User: How can a binder cover an exposed tryptophan and its hydrophobic neighbours while also satisfying the polar side chains and backbone around them? That is the problem at this site on Muramidase-2 from Eubacteriales.

Target sequence: MEMVQYTVRPGNTLFGIAQFFQTTVNDILKYNNIQTPDAIFVGQVLTVPAGSAETQYHVARPGDSLWIIAQMHGTTVDNLSRLNGLSNPNVIYPGQIIKVR

Starting minibinder, 89 residues: MEYSEEEVDQLRSDVYNQAQEMSTSEIRSALRHLIFEAKERKRKGTLSRLLRRLMIDFVEHSKERLKDSEDKEIHELLDKLLDILKSKN

The two are predicted to dock like this:
């Protein structure tokens, strides 16, 4: 992984930054001594462990929801929808391959 | 459901961790999605016991974390989802 210095922009969240740099919120919190995910502010410089999360896929099981998949992989329905080009995140099918990061 | 007991235990832990790690804005967005999903799945009869349990876990963990928050909308969303999940058909 590579340590990147990133300056927080308006509208950023730790989840969004983590997804962009292919890392996790927990890893960002760890390397910046931040206790709560709401405690970032515009202009703050974060040390981001870029690439600590490898590309991974999930094969949907019967009864899966995109939300369960998001919980399983430490991400959000919004991010999964973006990664997979899903116009309706409430409709997924067994056997569907979901990029999770 | 084909999730093993070990996978279910991990999922419950993952839900707890997400409730702690998400910003309040992200929790609000998740709640709006879950309200829609829970309603649709109840209407179709596809809301599994596991999914219901995990959604309730998320609500309960979020309520505890946000108990002192003055964000009226997030408390309304939490209560609404919990009502959907616990009400009978």
């Amino acid at each position: 992984m590579e340590m990147v210095q990133y300056t927080v922009r308006p509208g950023n969240t730790l989840f969004g930054i983590a997804q962009f740099f292919q890392t996790t919120v927990n890893d960002i919190l760890k390397y910046n001594n931040i206790q709560t995910p709401d405690a970032i502010f515009v202009g703050q410089v974060l040390t981001v462990p870029a690439g600590s999360a490898e590309t991974q896929y999930h094969v949907a099981r019967p009864g899966d929801s995109l939300w369960i998949i998001a919980q399983m992989h430490g991400t959000t329905v919004d991010n999964l929808s973006r990664l997979n080009g899903l116009s309706n995140p409430n409709v997924i099918y067994p056997g569907q391959i979901i990029k999770v990061r | 459901m084909e999730y093993s007991e070990e996978e279910v235990d991990q999922l419950r832990s993952d839900v707890y961790n997400q409730a702690q790690e998400m910003s309040t804005s992200e929790i609000r967005s998740a709640l709006r999605h879950l309200i829609f999903e829970a309603k649709e799945r109840k209407r179709k009869g596809t809301l599994s016991r596991l999914l219901r349990r995990l959604m309730i876990d998320f609500v309960e963990h979020s309520k505890e974390r946000l108990k002192d928050s003055e964000d009226k909308e997030i408390h309304e969303l939490l209560d609404k989802l919990l009502d959907i999940l616990k009400s009978k058909n």

Advisor: Covering nonpolar surface is generally favorable, but polar groups that lose water need new partners. Here three binder helices meet the target's Trp67, Ile68 and Met72 and their polar surroundings. Every gain, loss or lack of change described here is computed rather than measured, as are the structures. Each mutant is compared with the template, the best design so far.

User: What does Q18Y+M55W do to the starting design?

Advisor: Q18Y+M55W is predicted to destabilize the complex greatly. In the template, binder Gln18 touches target Phe15 and Gln71 and hydrogen-bonds to the Thr75 backbone, while binder Met55 rests against target Trp67. The mutant cannot be placed reliably. The larger rings may not fit, but neither mutation can be blamed individually.

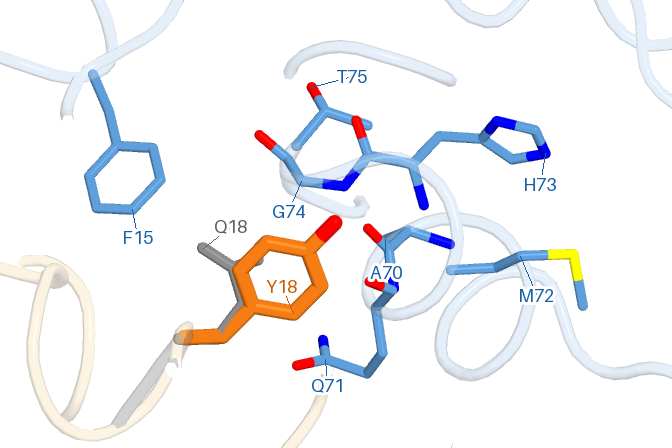
Q18Y overlaid on the template's pose near target Phe15, Gln71 and Thr75, with the old side chain gray, the new one orange and target residues blue. In every panel, a dashed line is a polar contact in that particular model; the text goes by what most predictions agree on, which may be fewer bonds.

User: What about D14N?

Advisor: Predicted binding is improved, and D14N joins the template. On the binder's first helix, Asp14 only grazes target Gln71 and Met72, whereas Asn14 lies against Gln71 and hydrogen-bonds to its backbone. An amide can donate a hydrogen bond that a carboxylate cannot, which probably explains the gain. Binder Tyr3 also picks up contact with target Ile68.

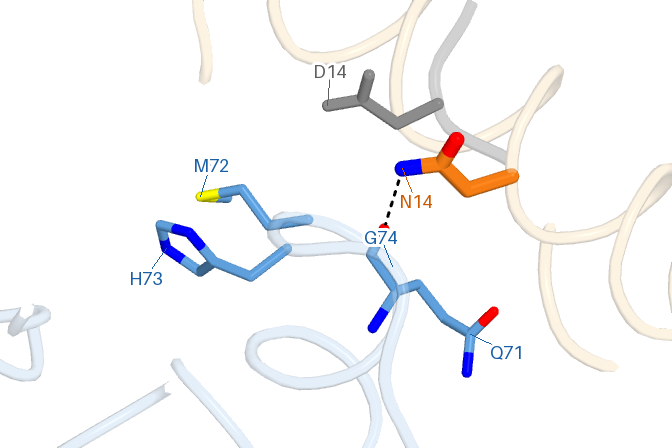
D14N beside target Gln71 and Met72.

User: And H33E, on the second helix?

Advisor: H33E comes out far behind in the prediction. Binder His33 sits against target Val77 and hydrogen-bonds to Asn90; with glutamate, no dependable bound arrangement emerges. A negative charge may be a poor substitute for a ring beside the nonpolar valine.

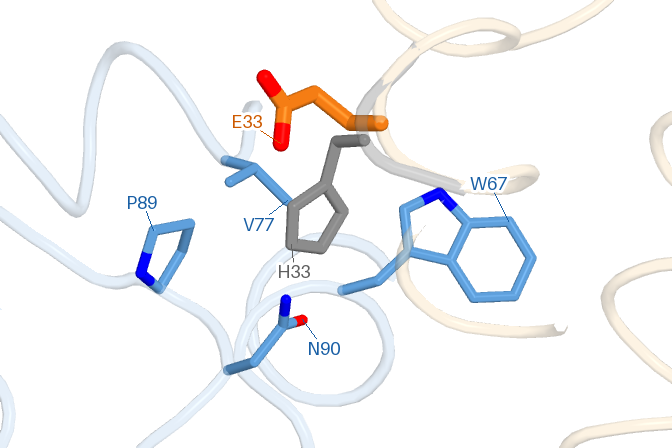
H33E among target Trp67, Val77, Pro89 and Asn90.

User: How does R41L fare?

Advisor: Predicted binding is reduced. Arg41, on the binder's second helix, hydrogen-bonds to the backbone of target Asp64, while leucine makes no lasting contact. Binder Glu7 gains contact with target Met72, but that apparently cannot make up for losing a long hydrogen-bond donor.

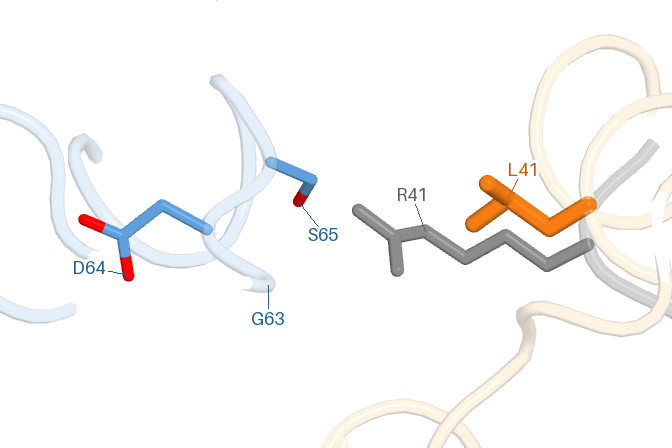
R41L near target Gly63, Asp64 and Ser65.

User: What happens with D9Y?

Advisor: D9Y leaves predicted binding essentially unchanged. Neither side chain engages the target from this first-helix position, so the ring presumably has nothing to cover. The template keeps Asp9.

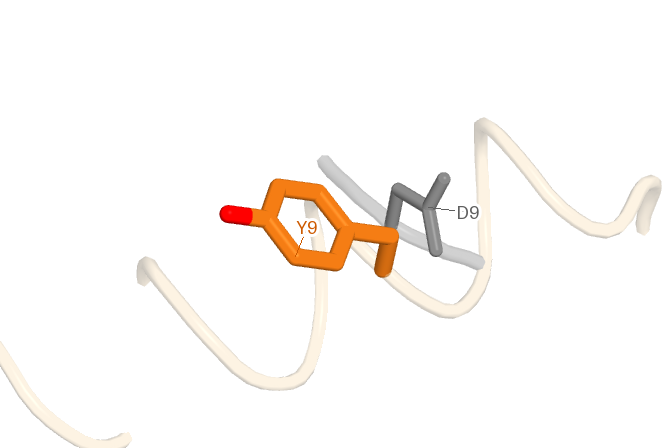
D9Y, with no target residue near enough to draw.

User: And N14W?

Advisor: N14W is predicted to destabilize the complex strongly. Binder Trp14 touches target Gln71 and Met72 but gives up asparagine's backbone hydrogen bond, and binder Gln18 loses its bond to Gln71. Together with the aspartate result, this suggests that the position suits a compact, well-placed donor.

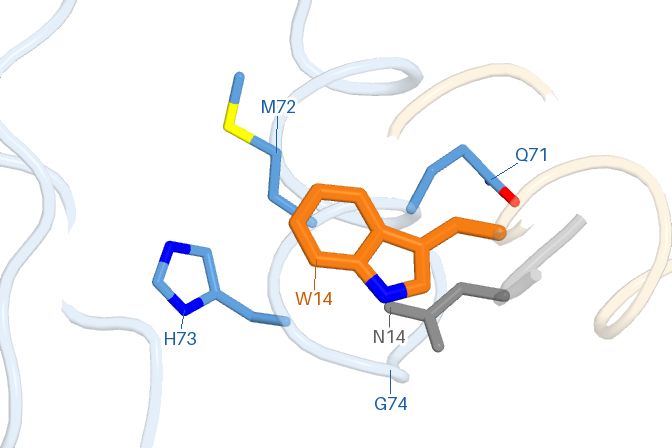
N14W next to target Gln71 and Met72.

User: What does S23H do?

Advisor: It comes out about level in the prediction, so Ser23 stays. This binder loop residue just brushes target Gly11 and Thr13. Histidine settles against Thr13, but that peripheral contact seems to add little.

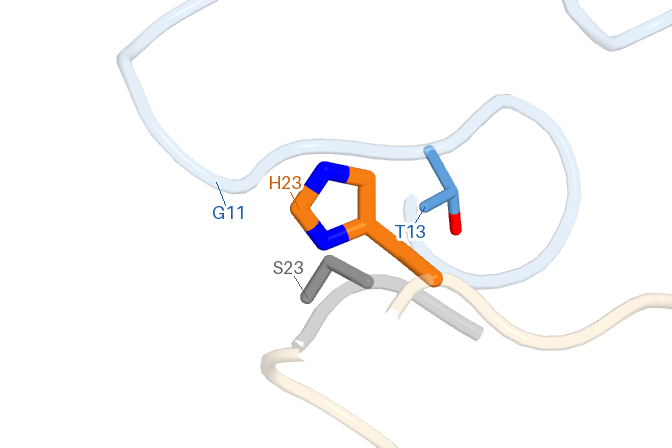
S23H near target Gly11 and Thr13.

User: How about L51Q, on the third helix?

Advisor: Predicted binding is about the same, and the template retains Leu51. Leucine covers target Trp67 and Ile68; glutamine keeps the Ile68 contact and hydrogen-bonds to the Gly63 backbone. The new bond may offset the lost packing where the hydrophobic patch meets a loop.

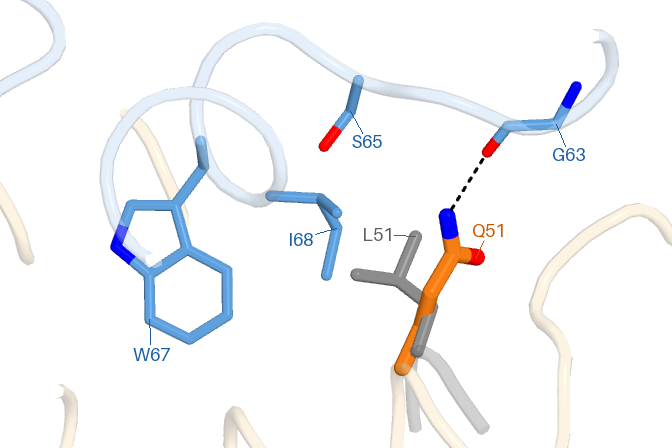
L51Q with target Gly63, Ser65, Trp67 and Ile68.

User: And E37Q?

Advisor: E37Q is roughly neutral in the prediction and is not carried forward. On the binder's second helix, Glu37 hydrogen-bonds to target Ser65, whereas Gln37 bonds to the Asn90 backbone. Binder Glu7 and His33 gain contacts with target Met72 and Asn90, respectively, while binder Met55 loses target Trp67. These exchanges plausibly cancel.

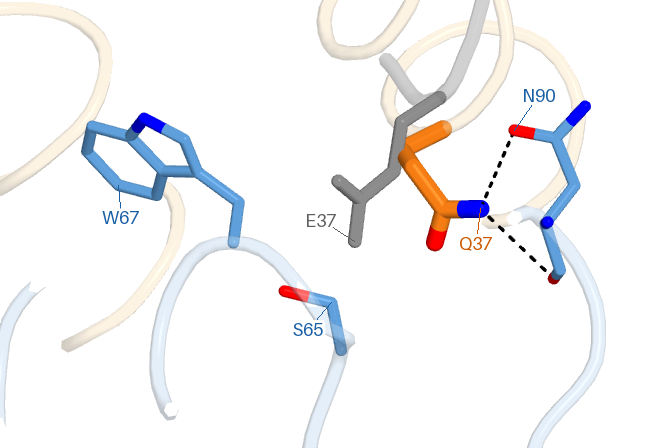
E37Q near target Ser65, Trp67 and Asn90.

User: What about F36S, next door?

Advisor: F36S is predicted to stabilize the complex and joins D14N in the template. Binder Phe36 leans on target Asn90, whereas Ser36 hydrogen-bonds to it. A small hydroxyl group is probably a better partner for this polar loop residue than a bulky hydrophobic ring.

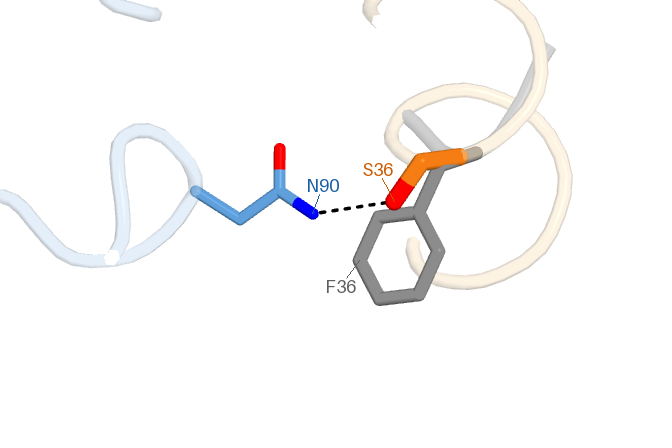
F36S beside target Asn90.

User: What does R41L do on this template?

Advisor: R41L again comes out behind in the prediction. The hydrogen bond to the target's Asp64 backbone disappears, and leucine finds no consistent partner. The same loss in two backgrounds supports a role for arginine's reach and donor groups.

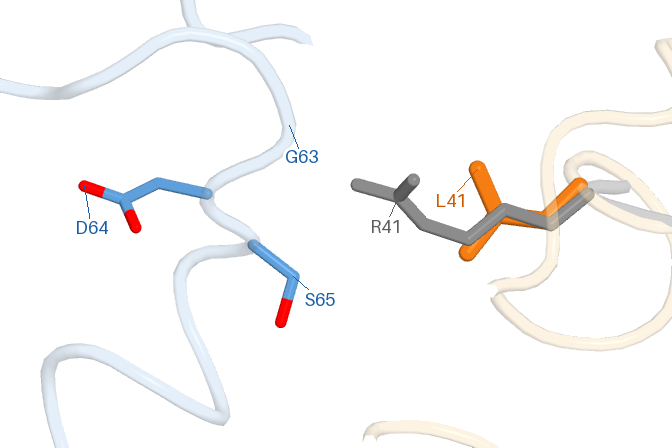
R41L with target Gly63, Asp64 and Ser65.

User: And H33Y?

Advisor: Predicted binding is sharply reduced. In this template, binder His33 touches target Val77 and Pro89. Tyrosine keeps both, adds Trp67 and hydrogen-bonds to Asn90, so the contacts do not explain the loss. Given the glutamate result too, histidine's particular size and polarity may matter.

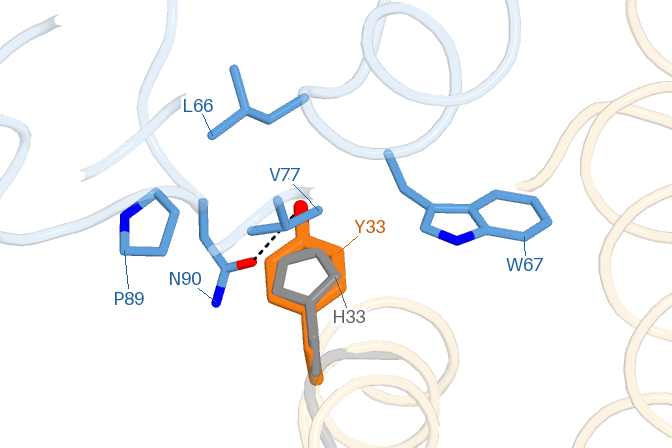
H33Y among target Trp67, Val77, Pro89 and Asn90.

User: How does S23D+E37W fare?

Advisor: This mutant falls far behind in the prediction. The template's Ser23 skims target Gly11 and Thr13, and its Glu37 bonds to target Ser65, but the mutant's placement is too uncertain to assign contacts. Tryptophan might crowd a polar spot that accepts glutamate or glutamine, although its effect cannot be separated from that of S23D.

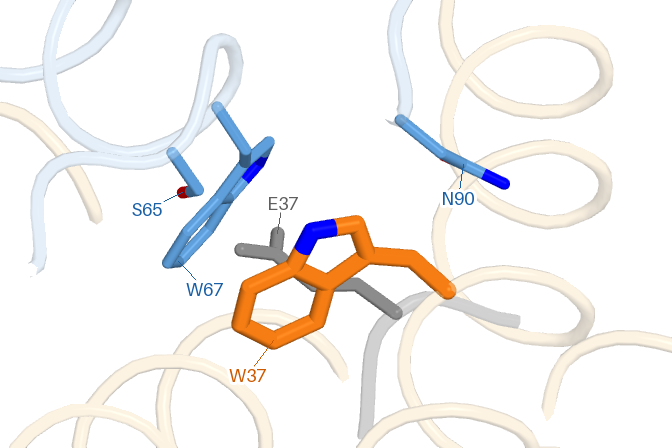
E37W near target Ser65, Trp67 and Asn90.

User: What about L54V?

Advisor: L54V is predicted to destabilize the complex. From the binder's third helix, Leu54 spans target Trp67 and Ile68, while valine reaches only Trp67. The shorter side chain probably leaves the patch less well covered, even though binder Glu7 gains contact with target Met72.

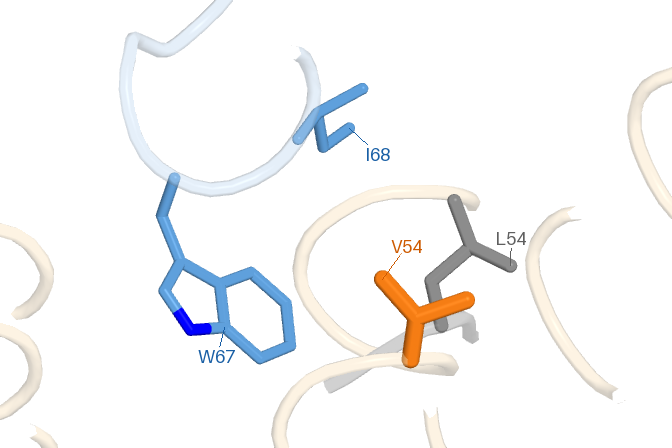
L54V beside target Trp67 and Ile68.

User: And L11I+V15I, on the first helix?

Advisor: The pair comes out ahead in the prediction, and both mutations enter the template. Their partners stay the same: target Ile68, Gln71 and Met72 for binder Ile11, and target Trp67 and Gln71 for binder Ile15. Binder Arg41 also gains a hydrogen bond to the target's Gly63 backbone. Altered branching and an extra carbon may give a closer fit, but neither mutation can be credited alone.

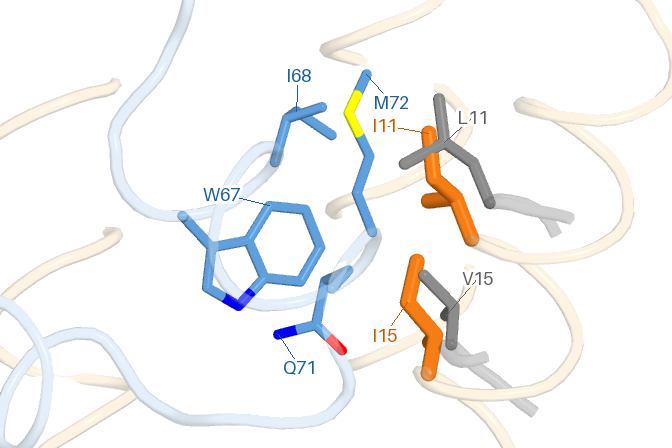
L11I+V15I with target Trp67, Ile68, Gln71 and Met72.

User: What does L34K do?

Advisor: Predicted binding is greatly reduced. Like Leu34, lysine touches target Trp67 from the second helix, but contacts shift elsewhere. Binder Ile11 loses target Ile68, and target Gln71 loses both its packing with binder Asn14 and its hydrogen bond with binder Gln18. Binder Tyr3 gains contacts with target His58 and Asp64. A charge within the hydrophobic patch may be unsettling the wider interface.

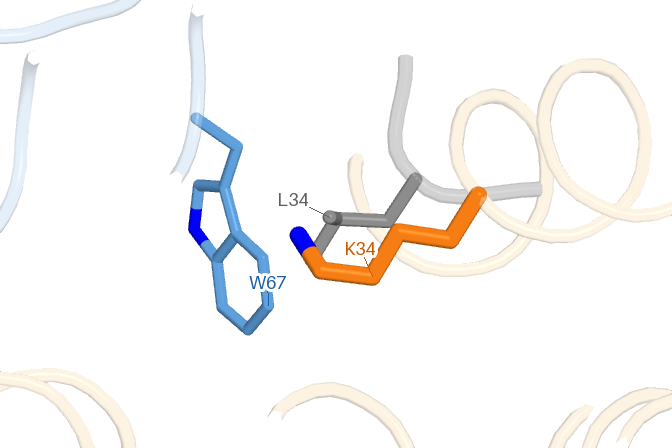
L34K beside target Trp67.

User: How about E7W?

Advisor: Predicted binding is effectively unchanged, so the template keeps Glu7. This first-helix residue forms a salt bridge with target Arg61 and touches Met72; tryptophan retains only the Met72 contact. Either the salt bridge contributes little or the ring's packing compensates.

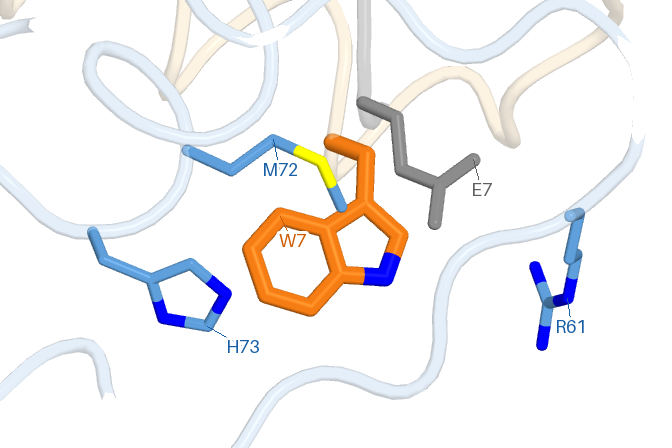
E7W near target Arg61, Met72 and His73.

User: Which design is best overall?

Advisor: The design carrying L11I+N14 in place of aspartate, along with the changes at positions 15 and 36, that is, L11I+D14N+V15I+F36S, comes out far ahead of the start in the prediction.

Its sequence: MEYSEEEVDQIRSNIYNQAQEMSTSEIRSALRHLISEAKERKRKGTLSRLLRRLMIDFVEHSKERLKDSEDKEIHELLDKLLDILKSKN

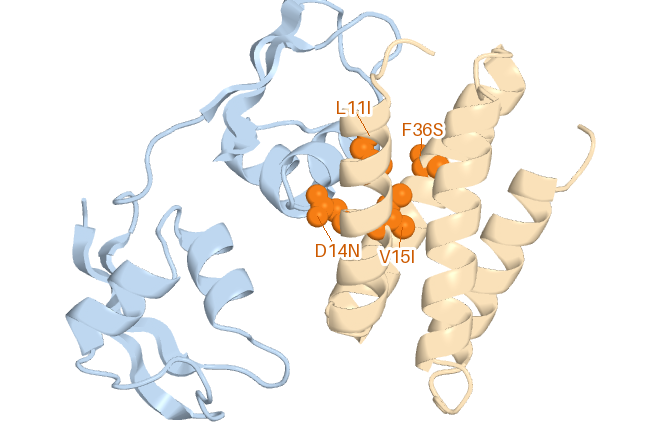
The final complex, with the target pale blue, the binder pale orange and side chains that differ from the start as orange spheres.

User: What does this target want from a binder?

Advisor: The predictions favor a closely fitted hydrophobic cover over target Trp67, Ile68 and Met72, supplied by binder Ile11, Ile15, Leu34, Leu51, Leu54, Met55 and Phe58. Within it, they prefer the isoleucine pair at 11 and 15 and leucine's reach at 54, while 51 also tolerates glutamine.

Around that patch, they favor hydrogen-bonding side chains sized to their partners: binder Asn14 for the target's Gln71 backbone, Ser36 for target Asn90, and the long Arg41 for the target's Gly63 and Asp64 backbone. Histidine is preferred at binder position 33, and 37 accepts glutamate or glutamine. Binder Tyr3, Gln18, Ser29 and Glu40 add modelled hydrogen bonds whose individual worth is untested, while the single mutations at 7, 9 and 23 matter little.

The predictions argue against lysine at 34, valine at 54, leucine at 41, glutamate or tyrosine at 33, and bulky rings at 14 and 36, where compact polar groups fare better.